# Editing a nanobody against D-lactate dehydratase

The target is D-lactate dehydratase from leotiomyceta: MAPKILFVLTSHNKLGNLDKPTGWYLPELAHPYHVLHSKADITVASPAGGESPLDPASIEASKDDTVSQDFLKNNESVWKTTQKLDSFLGKANDFDAIFYVGGHGPMFDLVDSPTSQQLIKEFWEAGKIVSAVCHAPAVFYDVKLSDGSLLVAGKEVTAFTNEEEEQVGLTKAVPFLPEDALQKASGGKFVKTQPWGEKVVVQGKLITGQNPASATGVGEAIAKALGV

The starting nanobody, numbered sequentially and not by an antibody scheme, is: QLQLVESGGGLVQAGGSLRLSCTASGFTPVMGWFRQGPGKEREFVASINVLYGFIYYADSVKGRFTISRDNAKNTLYLQMNSLKSEDTAVYYCATGRLAYDSGIKASDVDYWGKGTRVTVSS

The predicted pose of the binder on its target:
Amino acid sequence: MAPKILFVLTSHNKLGNLDKPTGWYLPELAHPYHVLHSKADITVASPAGGESPLDPASIEASKDDTVSQDFLKNNESVWKTTQKLDSFLGKANDFDAIFYVGGHGPMFDLVDSPTSQQLIKEFWEAGKIVSAVCHAPAVFYDVKLSDGSLLVAGKEVTAFTNEEEEQVGLTKAVPFLPEDALQKASGGKFVKTQPWGEKVVVQGKLITGQNPASATGVGEAIAKALGV
Amino acid sequence: QLQLVESGGGLVQAGGSLRLSCTASGFTPVMGWFRQGPGKEREFVASINVLYGFIYYADSVKGRFTISRDNAKNTLYLQMNSLKSEDTAVYYCATGRLAYDSGIKASDVDYWGKGTRVTVSS
Repeated sequence: MAPKILFVLTSHNKLGNLDKPTGWYLPELAHPYHVLHSKADITVASPAGGESPLDPASIEASKDDTVSQDFLKNNESVWKTTQKLDSFLGKANDFDAIFYVGGHGPMFDLVDSPTSQQLIKEFWEAGKIVSAVCHAPAVFYDVKLSDGSLLVAGKEVTAFTNEEEEQVGLTKAVPFLPEDALQKASGGKFVKTQPWGEKVVVQGKLITGQNPASATGVGEAIAKALGV
Repeated sequence: QLQLVESGGGLVQAGGSLRLSCTASGFTPVMGWFRQGPGKEREFVASINVLYGFIYYADSVKGRFTISRDNAKNTLYLQMNSLKSEDTAVYYCATGRLAYDSGIKASDVDYWGKGTRVTVSS
């Protein structure tokens, strides 16, 4: 039987107080999907269900990325017909992994969603792979387990770095910085490489990637952890 | 060490057009143009963030200059239209940090190009 993976996309489309659209970032879905779709059954959810907002700037930024362009052209249903996230509460045993797709959107809905936090706890406590890339690892920062401990406590973790956010000029646009939140929650175990370099961190069943360049590597780390 | 190589400068009559190019030796998500006129300090002209689509222009060039980038060639462009004598300067390609509400500040530039001269005759 092929393993089953739940992909989670944002439902948020506005970049903070800026008059600028945002959402999920194209290569951060396209590349993990490319790695995993022939090896696993992928189900896709978002908080609102239905169409999950794609950050339109990521389309132009990825115009020379053939994996992302083929995905955009041929796989619209993956992100346009998502199921509601809350319908997966209590269903972690139907899956082998959960993966949160990055972009700035998750910083505005998923990071403080009680539904998302409960779902992550359920996957973790059922012994499932828990993964995210770019800003999305921030969704883990405040997840508490049944024993009262933080999920990320004592574990190496990565995410979009403060330097990367500063370079793109969006430090003040997000409600908090993923690096700062995860450094605190992990007890000093945030890890990173130079801006825009590939970085994937595997810490048992917790898999995180730093930025869009890490998206393929996260997909590959999930495949490896699933034995496929 | 990132290297930036500008080209496209020259002599042009007022009202004319010119396109500058800058090729970077490696990836950087934010690039921009500065210029230095005779007896003046370098001043910001335009910048672009290719990952998230932010573009900024100095007020003195808005509506006349257009910044763009070819990501496959790692090449930045500045299309300069309706040129004025006050646009006469050495134009520098730069990489640096994008300010939240404006373009790149000179103090935040990580790498400068060698510059290309633009002369606008009256």

Every structure here, and every verdict on whether an edit helps or hurts binding, is computed rather than measured.

## P29→R/R97→E/Y100→E

What happens when three loop positions change charge? The calculation strongly disfavors P29→R/R97→E/Y100→E, so the starting design remains the parent. There, binder P29 rests on target W196, binder R97 forms a salt bridge with target E163, and binder Y100 lies against target K172 and A173. The mutant cannot be placed reliably. Repulsion between the new E97 and target E163 is plausible, though any of the edits could be responsible.

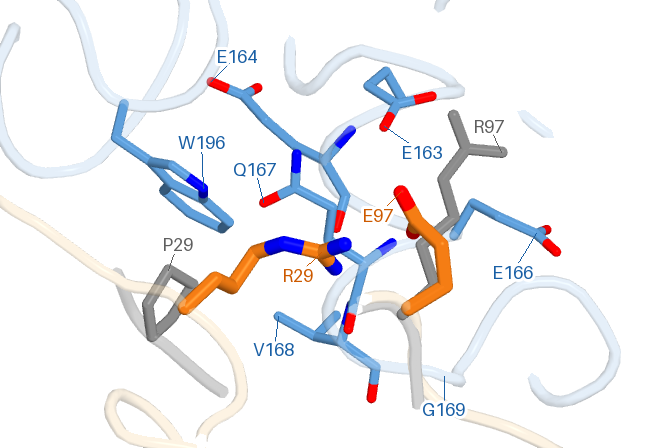
P29→R and R97→E laid onto the parent's pose near target E163, Q167 and W196, with old side chains gray, new ones orange and target residues blue. The close-ups each come from a single predicted structure, whose polar contacts are dashed; the discussion ignores those that don't recur across predictions.

## F27→L/P29→I/F54→D/G96→T

How does F27→L/P29→I/F54→D/G96→T fare? It comes out far behind in the prediction and is dropped. The parent's F27 and P29 both meet target W196, its F54 nestles among target L15, L18, K20 and L170, and its G96 grazes target Q167. No dependable complex emerges for the mutant. Aspartate seems ill suited to the greasy surroundings of F54, but its effect is not isolated.

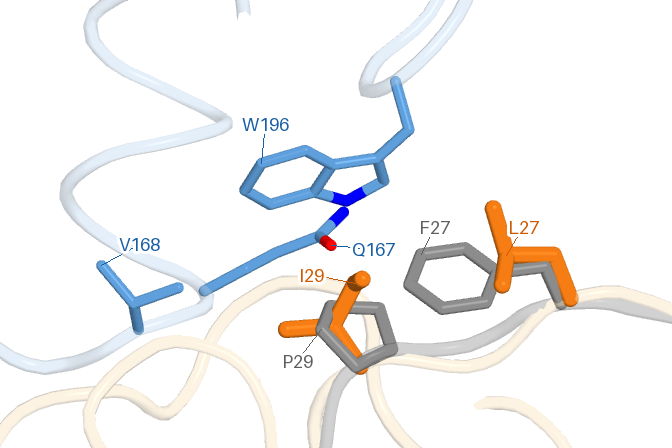
F27→L and P29→I laid onto the parent's pose, with target Q167, V168 and W196.

## V50→S/Y52→F/A99→G/A106→E

And V50→S/Y52→F/A99→G/A106→E? The predicted effect is large and positive, making this mutant the new parent.

Binder F52 keeps the tyrosine's packing against target Y25, H104, V168 and L170 and adds F160, although a backbone hydrogen bond to target K20 disappears. This largely nonpolar pocket may prefer a ring without a hydroxyl. Binder G99 gains a backbone-to-backbone hydrogen bond with target Q167, perhaps because glycine lets the loop bend closer. Binder position 50 still only brushes target A61, position 106 has no lasting contact, and the unedited A72 now meets target D64. No single edit can take the credit.

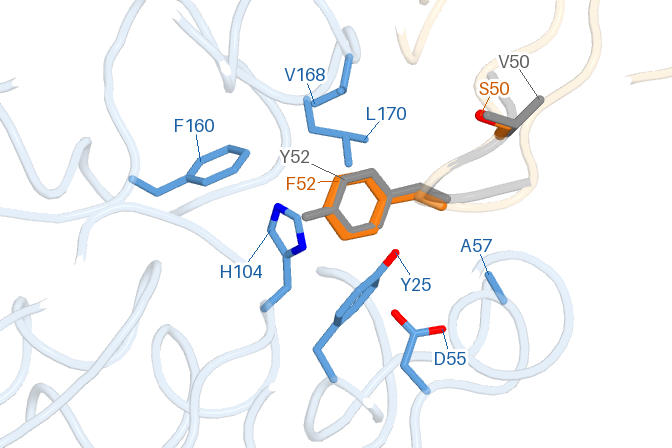
Y52→F and V50→S with target Y25, H104, F160, V168 and L170.

## V30→K

What does a lysine do at binder position 30? V30→K is predicted to be very harmful, and the parent stays. The valine sits against target V168, whereas the mutant finds no convincing placement. A long, charged side chain probably fits poorly in this small hydrophobic contact.

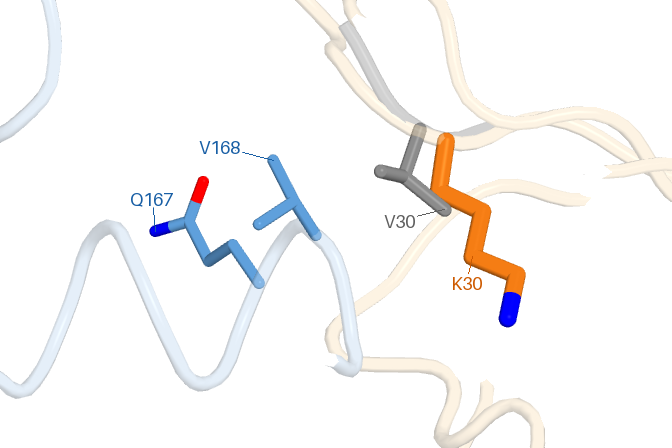
V30→K beside target Q167 and V168.

## L51→Y/G96→R/Y100→D

Where does L51→Y/G96→R/Y100→D land? Far behind the parent in the prediction, so it is set aside. In the parent, L51 hydrogen-bonds through its backbone to target Y25 and leans on target W196, while G96 skims target Q167. The parent's Y100 hydrogen-bonds to target E166 and packs against it and target G169. The mutant's pose is uncertain. Crowding by the larger side chains could contribute, as could an aspartate near acidic E166.

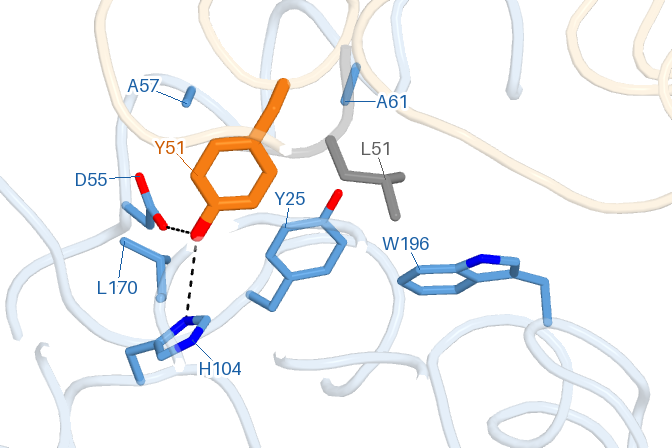
L51→Y with target Y25, H104 and W196.

## N49→S/Y100→E/E106→P

What comes of N49→S/Y100→E/E106→P? The mutant is heavily disfavored by the calculation and is not kept. Binder N49 touches target V168 and hydrogen-bonds to its backbone, but the shorter serine hardly reaches it. Binder E100 gives up the tyrosine's bonds to target E166 and lies against target K172 instead. Either loss could matter, and binder P106, though it makes no stable contact, might reshape the loop.

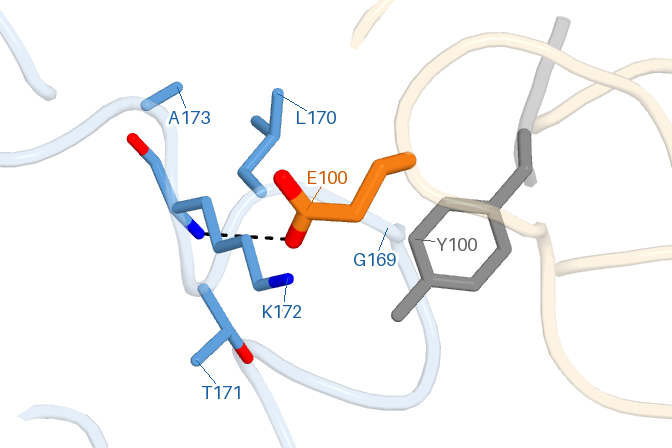
Y100→E, with the parent laid onto the mutant's pose, near target G169, K172 and A173.

## S50→V/F52→Y/Y100→D

What if two starting residues return alongside an aspartate? For S50→V/F52→Y/Y100→D the predicted effect is strongly negative, leaving the parent unchanged. The edits return a hydroxyl to the ring beside target F160, alter a glancing contact with target A61 and remove the tyrosine bonded to target E166. With no trustworthy pose for the mutant, the reversions and the new charge all remain suspects.

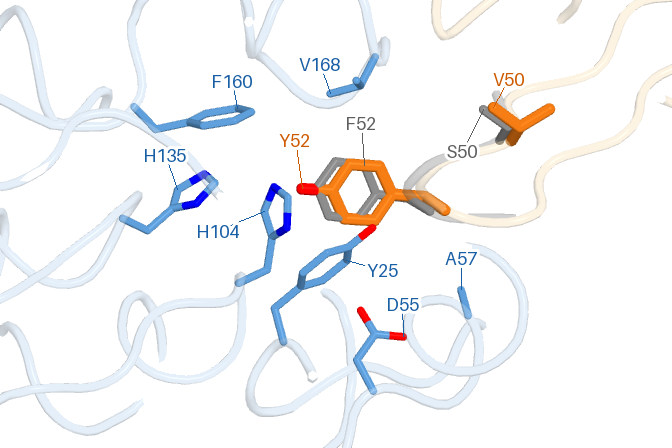
F52→Y and S50→V with target Y25, H104, H135 and F160.

## Y100→G

What does removing the side chain at binder position 100 do? Y100→G comes out behind in the prediction, so tyrosine stays. The hydrogen bonds and packing with target E166 vanish, leaving only a faint touch on target G169. The side chain appears to contribute, although glycine may also loosen the loop.

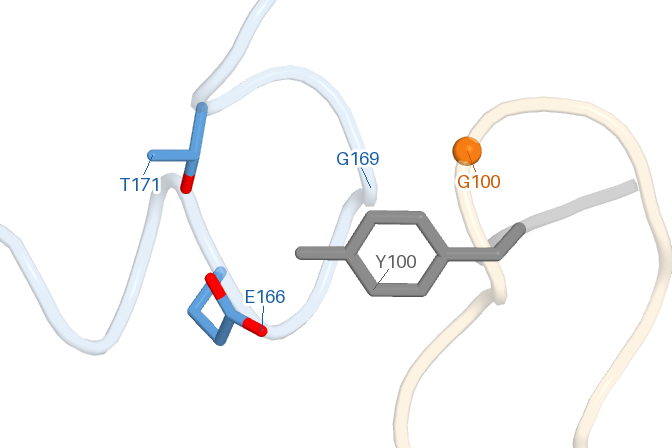
Y100→G near target E166, G169 and T171.

## F52→V/R97→K/G99→A

How does F52→V/R97→K/G99→A compare? It is predicted to be very harmful and is discarded. In the parent, F52 fills the pocket by target Y25 and F160, R97 pairs with target E163, and G99 bonds to the backbone of target Q167. The mutant has no credible docked arrangement. Valine may underfill the pocket, lysine may reach the glutamate less well, and alanine may restrict the loop, but these possibilities cannot be separated.

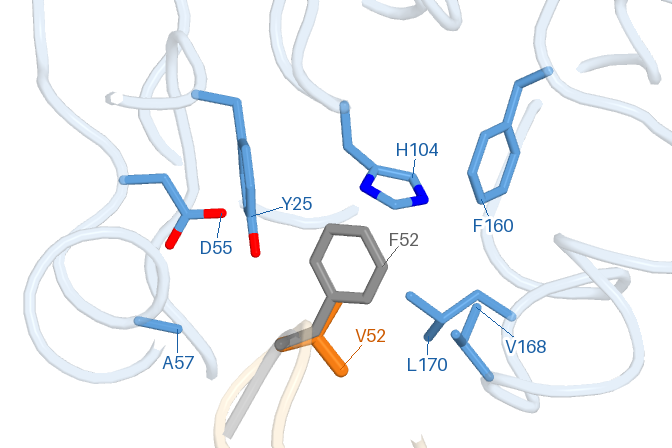
F52→V with target Y25, H104, F160, V168 and L170.

## Y100→K

How about lysine at binder position 100? The calculation disfavors Y100→K, and the parent stands. Lysine could in principle pair with target E166, the tyrosine's partner, yet it holds no consistent contact with the target. This suggests that a flexible positive charge cannot replace the ring's broad packing surface.

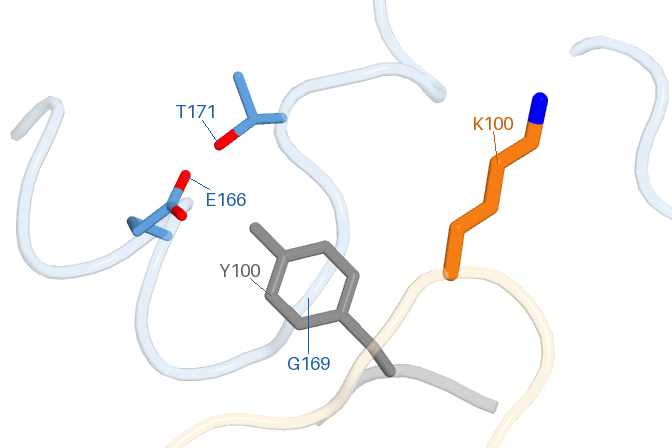
Y100→K near target E166, G169 and T171.

## N49→D

What follows when an amide becomes an acid? N49→D comes out ahead in the prediction, and this mutant becomes the parent. The asparagine's hydrogen bond to the backbone of target V168 is gone, and the aspartate only grazes that residue. Binder A72 also loses touch with target D64. These contacts do not explain the gain.

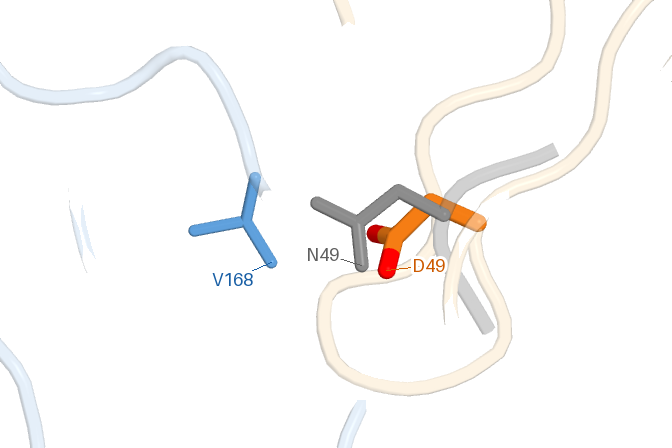
N49→D beside target V168.

## S50→G/Y100→F/D101→E

What is the effect of S50→G/Y100→F/D101→E? The mutant is favored by the calculation, and all three edits carry forward.

In the outgoing parent, Y100 has already moved from target E166 to target L18, K172 and A173. Phenylalanine keeps that packing, so the hydroxyl seems dispensable there. Binder position 101 still rests on target L18, and binder position 50 still skims target A61. The new contacts appear elsewhere: binder G53 makes a backbone hydrogen bond to target K20, and binder A72 returns to target D64. The loops may settle better, though no one edit is shown to cause this.

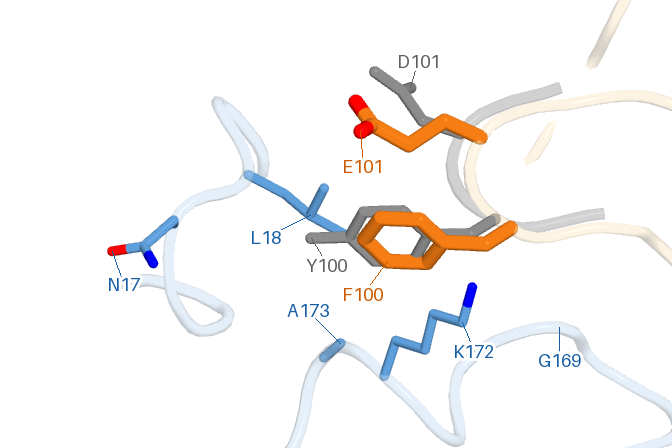
Y100→F and D101→E with target L18, K172 and A173.

## G99→T

What does threonine do at binder position 99? The predicted effect of G99→T is strongly negative, so glycine stays. Its light touch on target G169 disappears in the mutant, and the neighbors suffer too: binder F100 leaves target K172 and A173, and binder E101 leaves target L18. A branched side chain probably prevents a loop shape that glycine allows.

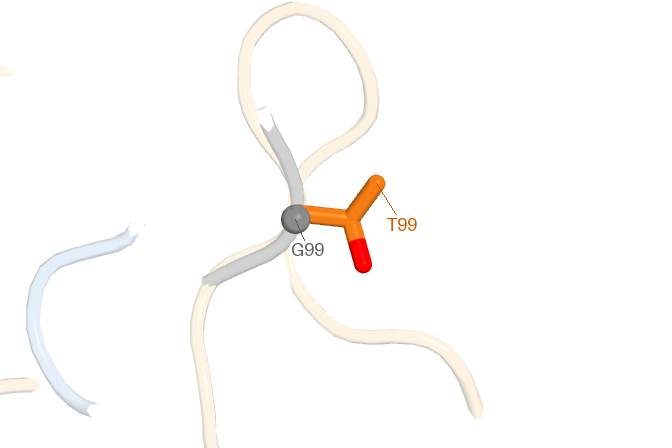
G99→T in the binder, with no target residue close enough to be drawn.

## E101→D

What happens when binder position 101 returns to aspartate? E101→D is predicted to be harmful and is not kept. Both acids lie against target L18, so the contacts offer no clear reason. Glutamate's extra methylene may simply cover the leucine better.

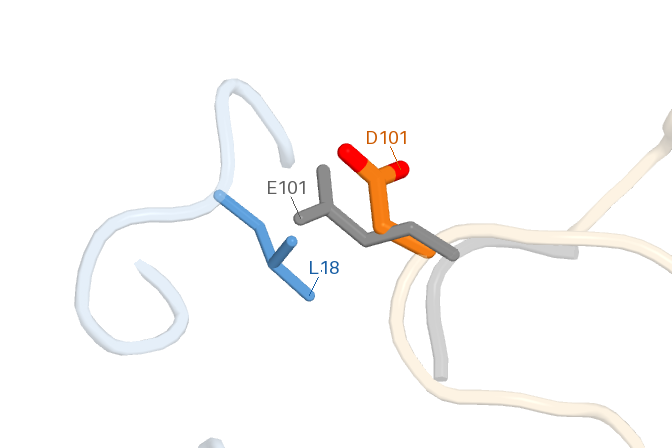
E101→D beside target L18.

## What this target wants from a binder

The best design carries N49→D/V50→G/Y52→F/A99→G/Y100→F/D101→E/A106→E and comes out far ahead of the start in the prediction, with a confidently modelled interface.

Its sequence is: QLQLVESGGGLVQAGGSLRLSCTASGFTPVMGWFRQGPGKEREFVASIDGLFGFIYYADSVKGRFTISRDNAKNTLYLQMNSLKSEDTAVYYCATGRLGFESGIKESDVDYWGKGTRVTVSS

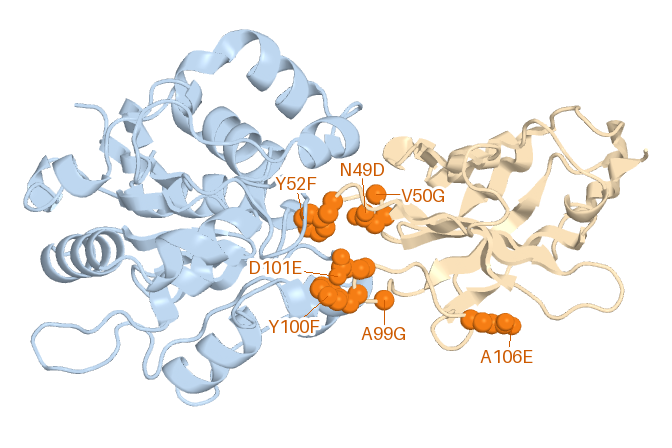
The whole final complex, with the target pale blue, the binder pale orange and side chains that differ from the start as orange spheres.

The predictions favor a largely hydrophobic, aromatic interface. Binder F52 occupies the pocket of target Y25, H104, F160, V168 and L170, while binder F54 covers target L15, L18, K20 and L170. Binder F27, P29 and L51 gather on target W196, and a ring at binder position 100 lies along target L18, K172 and A173. Polar support comes from the salt bridge between binder R97 and target E163, and from backbone hydrogen bonds to target K20, Y25 and Q167.

Single edits to the binder favor aspartate over asparagine at 49 and glutamate over aspartate at 101. They argue against lysine at 30, threonine in place of glycine at 99, and glycine or lysine at 100. Shrinking F52, putting an acid at 54 or 100, and replacing R97 also look unfavorable, though those predictions come only from combined edits.